How does a binder grip a surface where small hydrophobic side chains sit among acidic groups and exposed backbone? This site on a bacterial ferredoxin, formed from loops and short helical stretches, poses that problem: covering its nonpolar parts also takes water away from their polar neighbours.

Target sequence: MALRITDECINCDVCEPQCPNQAITMGPEIYEIDPSRCTECVGHFGEPQCQVVCPVECIEIDPDHTEGESVLMARYRALAGLEQAPGSDQAPAPSNAAAEDATSDR

Starting minibinder, 80 residues: SPSPKYARAYYMASLRLSRELIKLLPEVRDEFERLIDKLEYAMYRFVNIRVSEETWREVMRAYLEFVRLVRKVLRRLRSR

This is the structural model for those sequences.
Amino acid sequence: MALRITDECINCDVCEPQCPNQAITMGPEIYEIDPSRCTECVGHFGEPQCQVVCPVECIEIDPDHTEGESVLMARYRALAGLEQAPGSDQAPAPSNAAAEDATSDR
Amino acid sequence: SPSPKYARAYYMASLRLSRELIKLLPEVRDEFERLIDKLEYAMYRFVNIRVSEETWREVMRAYLEFVRLVRKVLRRLRSR
């Protein structure tokens, strides 16, 4: 899971442009974070940029859905792959053969 | 990413928040007004001189100084 925005949010619009994954959008009353796109900035920055800029400190780790850095890094890579990869192949790792650089000479 | 739209959003957010906090703690008015003036000047330079990472960094520096004061004031209000 990801960070969450509490109802202390004052709708100041400053956190949205700081999100590298476009995870922050305005909800019905306050800004909301899409947990499928939030990496806690793992892969981009050393700390969550939305927390850095929030003046009222209403952005916190979701205590019900904490995630380890390895999970967040995997999400970061998946989001980057969706922007570049065609999306038709899940590209499972079919074997552990050492020379699996597919087109490279062995 | 730097843009005049985001610089204006940071300034407007700071203005709105300073007005609310001054209502709750009027003795902080002068310090908030000084920081708002600094942020406005940084925004003016960013918008009117050049959209660049250097001038954007000046806007963010001024904004984060303002945020530091906001957090100090909120911490004081919560302890009372």

All structures and binding effects here are computed predictions, not experimental findings.

Initially, binder helix 1 lies along target I10, N11, C12, V14, P17 and Q18, while helix 3 mainly faces target Q51 through E57. Each step makes substitutions in the template, the best binder so far.

## Step 1: L17V+R71L

Q: Claim: L17V+R71L binds better than the template. Agree or disagree?

A: Disagree; predicted binding is far worse. Binder L17 rests against target I10, P55 and V56, while R71 hydrogen-bonds to the target backbone at Q51, V52 and C54 and pairs with E57. The variant has no reliable placement, and neither substitution can be blamed alone.

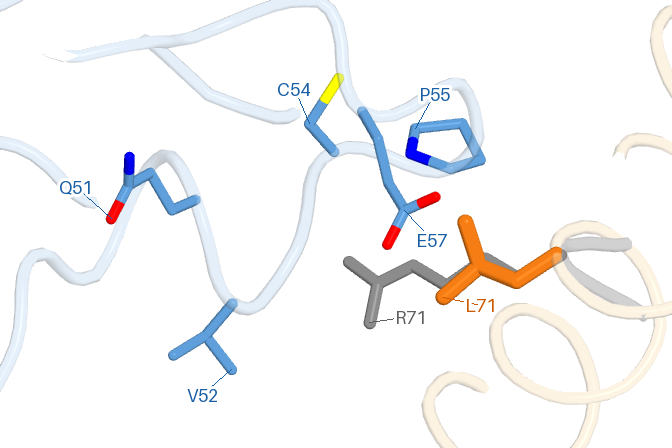
R71L overlaid on the template's pose, with the old side chain gray, the new one orange and target Q51, V52, C54 and E57 blue. Each close-up shows one of several predicted models, with close polar atoms joined by dashes; a bond that most other predictions lack is treated as absent in the text.

## Step 2: Y10L

Q: Can Y10L be regarded as beneficial for engaging the target?

A: Yes, it is predicted to be, and it enters the template. Leucine still touches target V14 but gives up tyrosine's hydrogen bonds to the V14 backbone and Q18. Binder Y6 takes over both, suggesting that the smaller neighbour makes room for it.

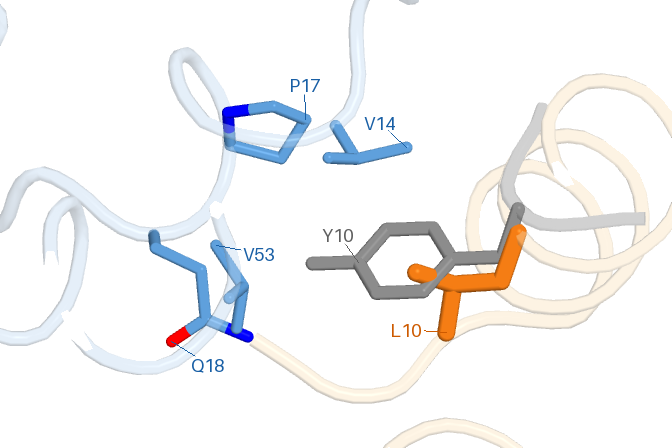
Y10L beside target V14, P17, Q18 and V53.

## Step 3: Y63W+V70A+R78K

Q: Would you expect Y63W+V70A+R78K to destabilise the complex?

A: No, the modelled complex is stabilised, and all three carry forward. W63 keeps the hydrogen bond to the target's V53 backbone and spreads its larger ring onto V14 and P55. That may outweigh looser contact of A70 with target P55 and K78 with target E8, and the loss of R71's salt bridge, but no substitution is tested alone.

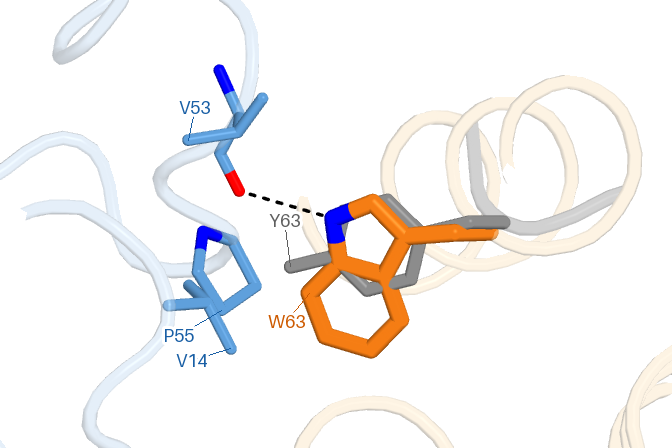
Y63W beside target V14, V53 and P55.

## Step 4: Y6L+R71Y

Q: Does Y6L+R71Y help or hurt?

A: It hurts predicted binding badly, leaving no trustworthy bound arrangement. Leucine cannot supply Y6's hydrogen bonds to target V14 and Q18, and tyrosine lacks the several donors with which R71 holds the target backbone. Either loss could matter.

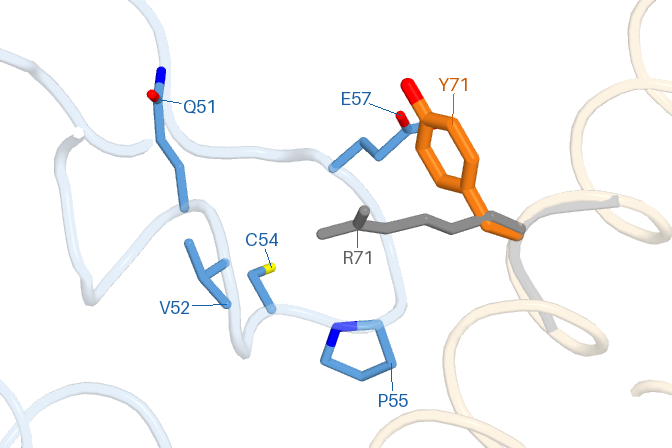
R71Y overlaid on the template's pose, near target Q51, V52, C54 and E57.

## Step 5: Y6F+L10F+R16Y

Q: Could Y6F+L10F+R16Y weaken the interaction?

A: Yes, it is expected to weaken greatly, and the binder's position becomes uncertain. Helix 1 loses the Y6 hydroxyl, gains bulk beside target V14, and gives up the arginine bonded to the backbone of target I10. These effects cannot be separated.

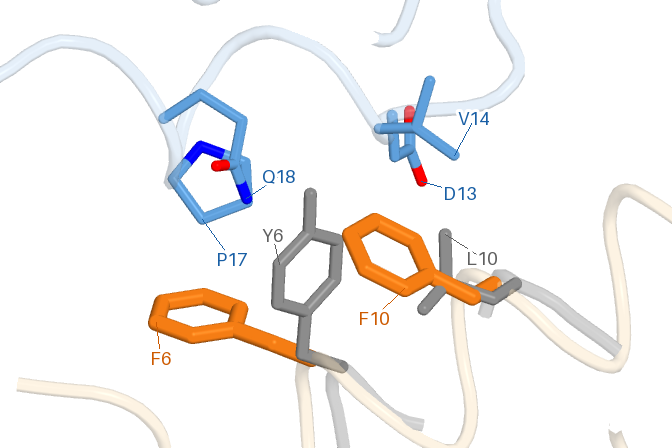
Y6F+L10F beside target D13, V14, P17 and Q18.

## Step 6: A9I+D30R

Q: Claim: A9I+D30R is a better binder than the template. Agree or disagree?

A: Agree, it is predicted to bind better and becomes the template. A9 only grazes target C12 and V14, whereas isoleucine reaches far enough to press against D13 and V14. Binder position 30, on helix 2, makes no lasting contact either way, so I9 is the likelier, though unproven, contributor.

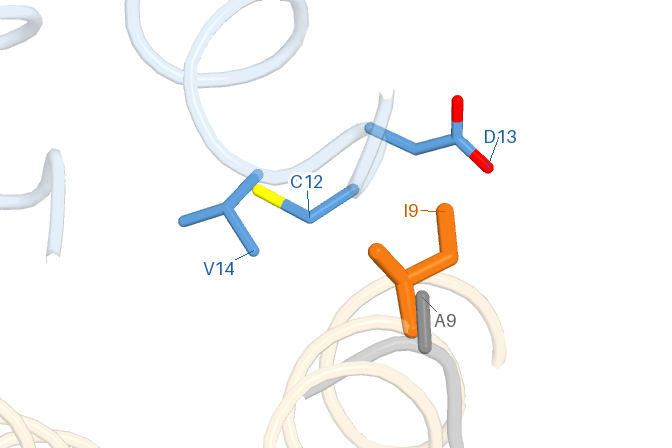
A9I beside target C12, D13 and V14.

## Step 7: L25M+F46Y+S79A

Q: Is L25M+F46Y+S79A beneficial for engaging the target?

A: No, its computed effect is inconsequential, and the template stays. These positions, in a loop, helix 2 and helix 3 respectively, have no persistent hold on the target before or after.

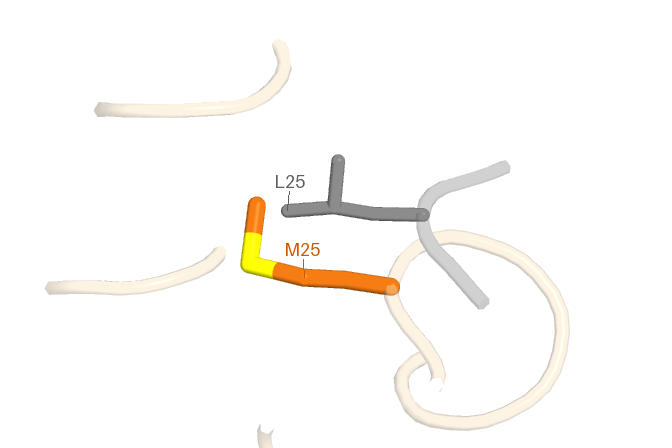
L25M, with no target residue near enough to draw.

## Step 8: V28A

Q: Would you expect V28A to destabilise the complex?

A: No, predicted stability stays about the same, and V28A is not kept. Neither side chain engages the target from this spot on helix 2.

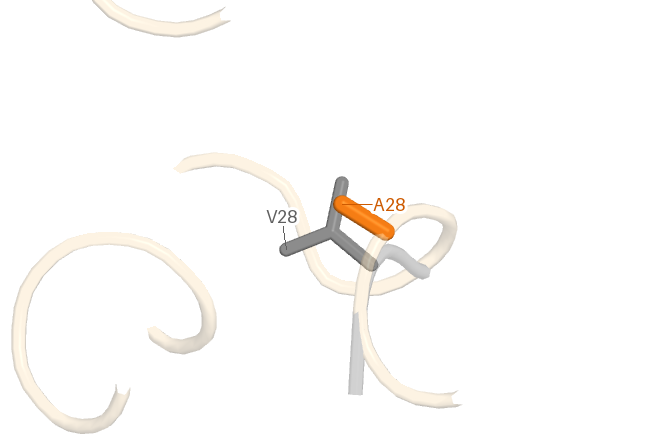
V28A, with no target residue in range.

## Step 9: A70P

Q: Does A70P help or hurt?

A: Neither, in the prediction, so A70 stays. Both residues merely brush target P55. Proline often disturbs a helix, but no binding penalty is apparent here.

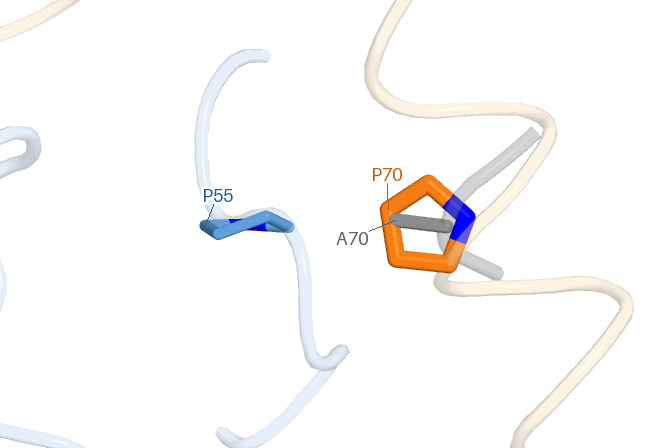
A70P beside target P55.

## Step 10: L64A+V67Y

Q: Could L64A+V67Y weaken the interaction?

A: Yes, modelled binding drops sharply, with no dependable docking. On helix 3, L64 covers target V52 and V67 covers target P55. Alanine may leave a gap at the first spot, and tyrosine may crowd the second.

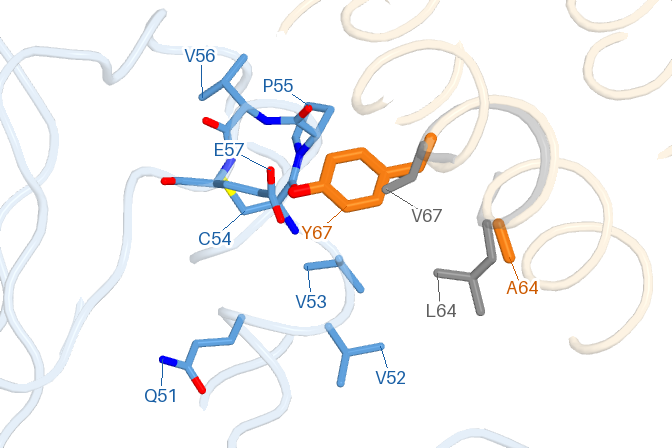
L64A+V67Y overlaid on the template's pose, along target Q51 through E57.

## Step 11: I9L

Q: Claim: I9L binds better than the template. Agree or disagree?

A: Disagree; it is predicted to bind worse. Both isomers lie against target D13 and V14, so the contacts do not explain the difference. Isoleucine's branching may simply fit better.

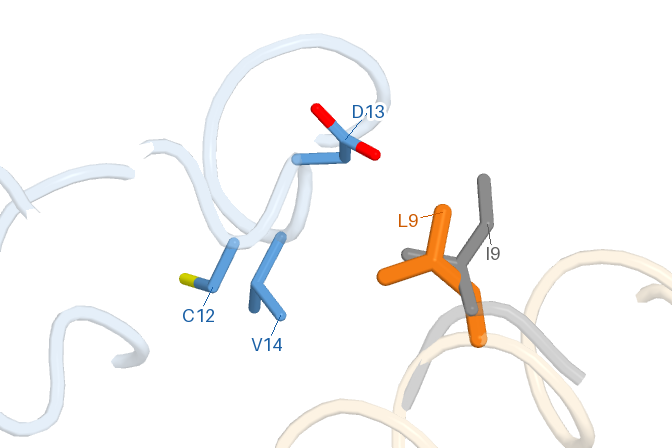
I9L beside target C12, D13 and V14.

## Step 12: A13G

Q: Can A13G be considered beneficial?

A: No, it is detrimental to computed binding. The light touch of A13 on target C12 and V14 disappears with its methyl group, and flexible glycine may also loosen helix 1.

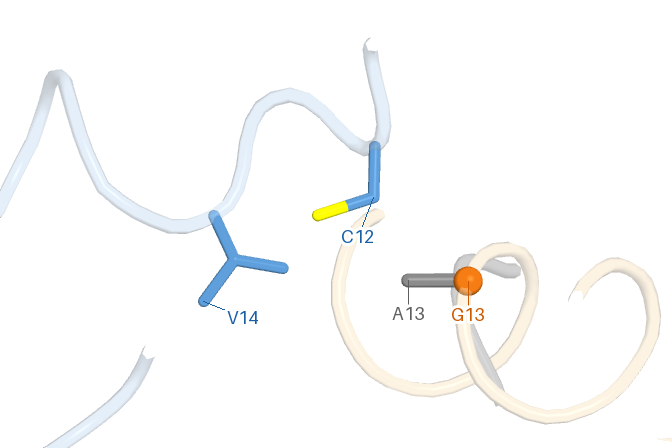
A13G beside target C12 and V14.

## Step 13: R16N

Q: Would you expect R16N to destabilise the complex?

A: No, modelled stability is about unchanged, and the template keeps R16. Asparagine loses arginine's hydrogen bonds to the target backbone at I10 and N11. Perhaps water replaces these at little cost; a visible bond is not always a valuable one.

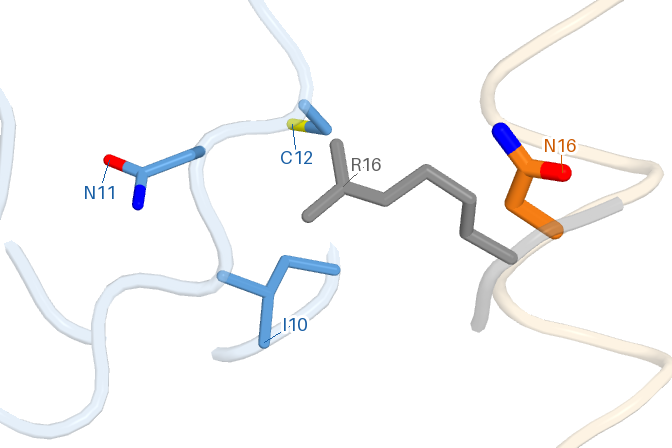
R16N beside target I10, N11 and C12.

## Step 14: Y6L+I9V

Q: Does Y6L+I9V help or hurt?

A: It is predicted to hurt severely. V9 preserves contact with target D13 and V14, but L6 touches only target P17, losing tyrosine's packing and hydrogen bonds at V14 and Q18. This points toward binder position 6, although the smaller V9 may contribute.

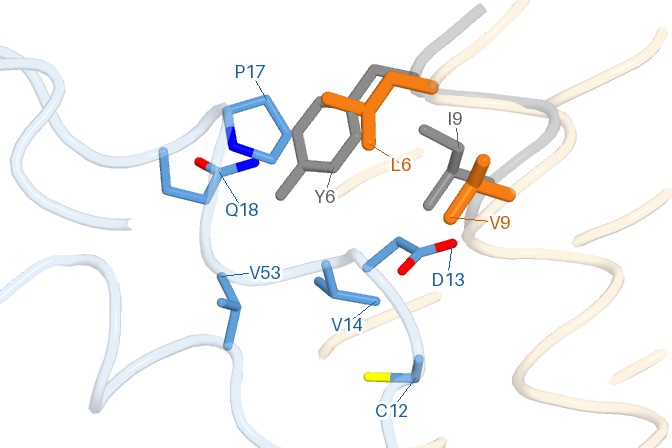
Y6L+I9V beside target D13, V14, P17 and Q18.

## Step 15: L64F+A70D+R75F

Q: Could L64F+A70D+R75F weaken the interaction?

A: Yes, predicted binding is far weaker, and no convincing complex emerges. Possible causes are a bulky ring against target V52, a charge beside the target's nonpolar P55, and removal of R75's salt bridge to target E57.

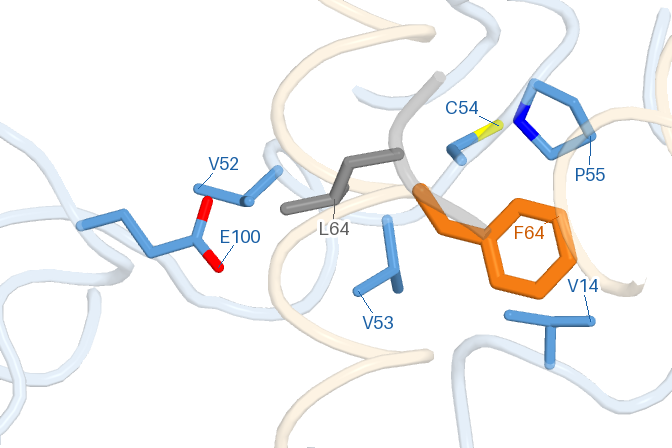
L64F overlaid on the template's pose, near target V52, V53 and P55.

## Step 16: R71K

Q: Claim: R71K is a better binder than the template. Agree or disagree?

A: Disagree; computed binding is worse. In the current template, R71 hydrogen-bonds to the backbone of target Q51 and C54 and again forms a salt bridge with E57. Lysine only leans on E57. Positive charge alone seems unable to replace arginine's flat, forked guanidinium group.

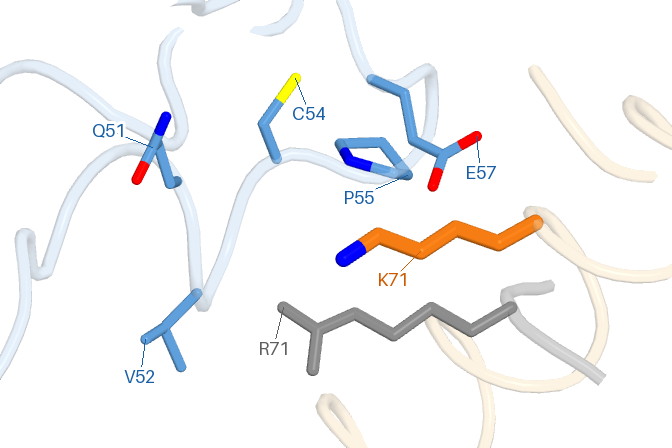
R71K beside target Q51, C54 and E57.

## Step 17: I9K+R16N+R57Q

Q: Can I9K+R16N+R57Q be regarded as beneficial?

A: No, the predicted effect is detrimental. K9 meets target D13 but loses V14, and forms no salt bridge. N16 again drops the backbone bonds, which was tolerated alone, and binder position 57 has no stable contact. Lost hydrophobic packing at position 9 is therefore the likeliest cause.

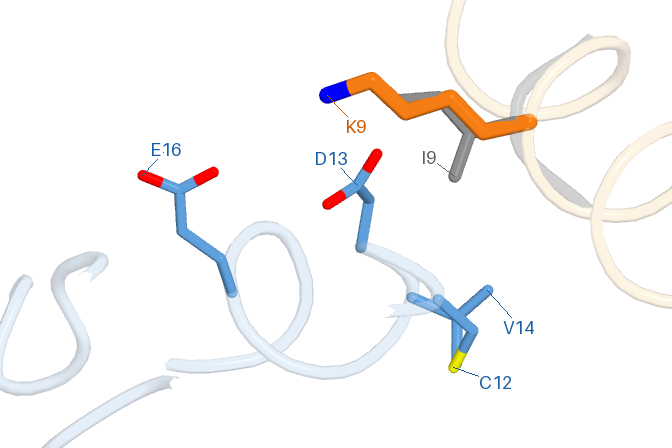
I9K beside target C12, D13, V14 and E16.

## Step 18: M60V+L64D+L74V

Q: Would you expect M60V+L64D+L74V to destabilise the complex?

A: Yes, the modelled complex is greatly destabilised. V60 loses a faint contact with target Q18 and V53, D64 leaves target V52, and V74 scarcely reaches target V56. New packing of binder A13 on target C12 apparently cannot offset this thinning of helix 3's nonpolar face.

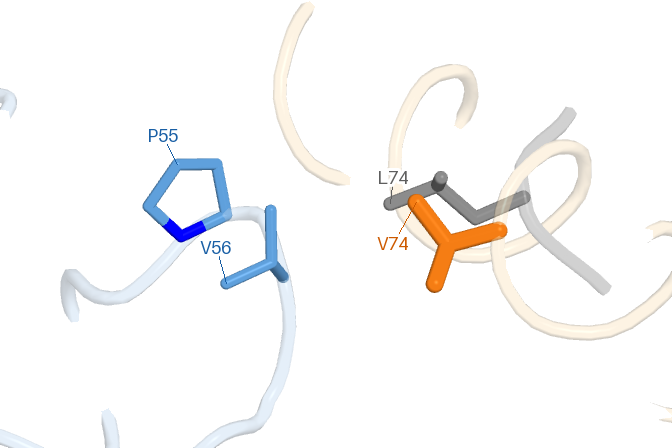
L74V beside target P55 and V56.

## Step 19: I9V+R71T+K78T

Q: Does I9V+R71T+K78T help or hurt?

A: It hurts expected binding greatly, and the binder cannot be placed with confidence. Short, neutral threonines are unlikely to replace R71's bonds to target Q51, C54 and E57, or the salt bridge that K78 now makes with target E8. Trimming I9 beside target V14 may add to the loss.

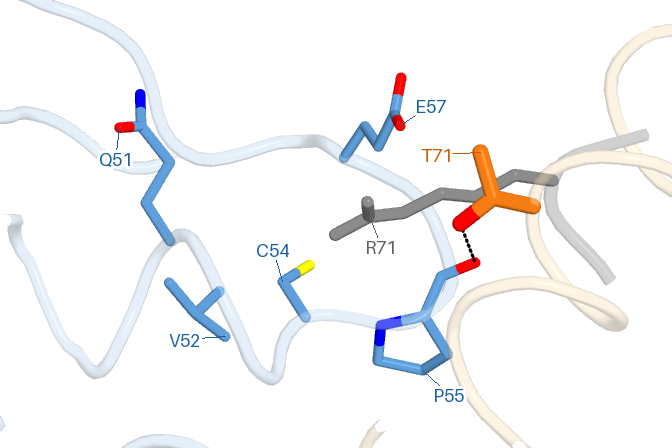
R71T overlaid on the template's pose, near target Q51, C54 and E57.

## What the target wants

The best design carries A9I+Y10L+D30R+Y63W+V70A+R78K and is predicted to bind far better than the start.

Final sequence: SPSPKYARILYMASLRLSRELIKLLPEVRREFERLIDKLEYAMYRFVNIRVSEETWREVMRAWLEFVRLARKVLRRLKSR

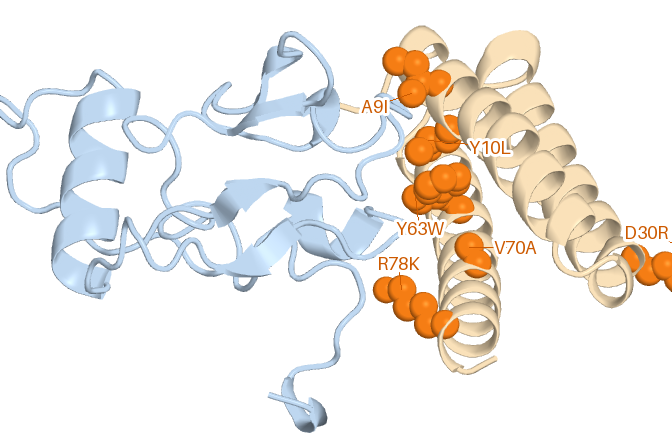
The final complex, with the target pale blue, the binder pale orange and the substituted side chains as orange spheres.

On binder helix 1, the predictions favor tyrosine at 6 to bond with target V14 and Q18, isoleucine at 9 and leucine at 10 to cover V14, and alanine over glycine at 13. On helix 3, they favor arginine at 71, which engages both the target backbone and E57.

The best model also lays binder L17, W63, L64, V67 and L74 over target I10, V14, V52, P55 and V56, while R75 and K78 pair with target E57 and E8. Support for these positions is less direct, since they change only in combination.

The predictions argue against swapping R71 even for lysine, removing Y6's hydrogen bonds, or shrinking, crowding or charging the nonpolar face at several places together. R16N and the changes tested only away from the interface make little difference. Overall, they favor closely fitted hydrophobic side chains, flanked by donors that reach the target's exposed backbone.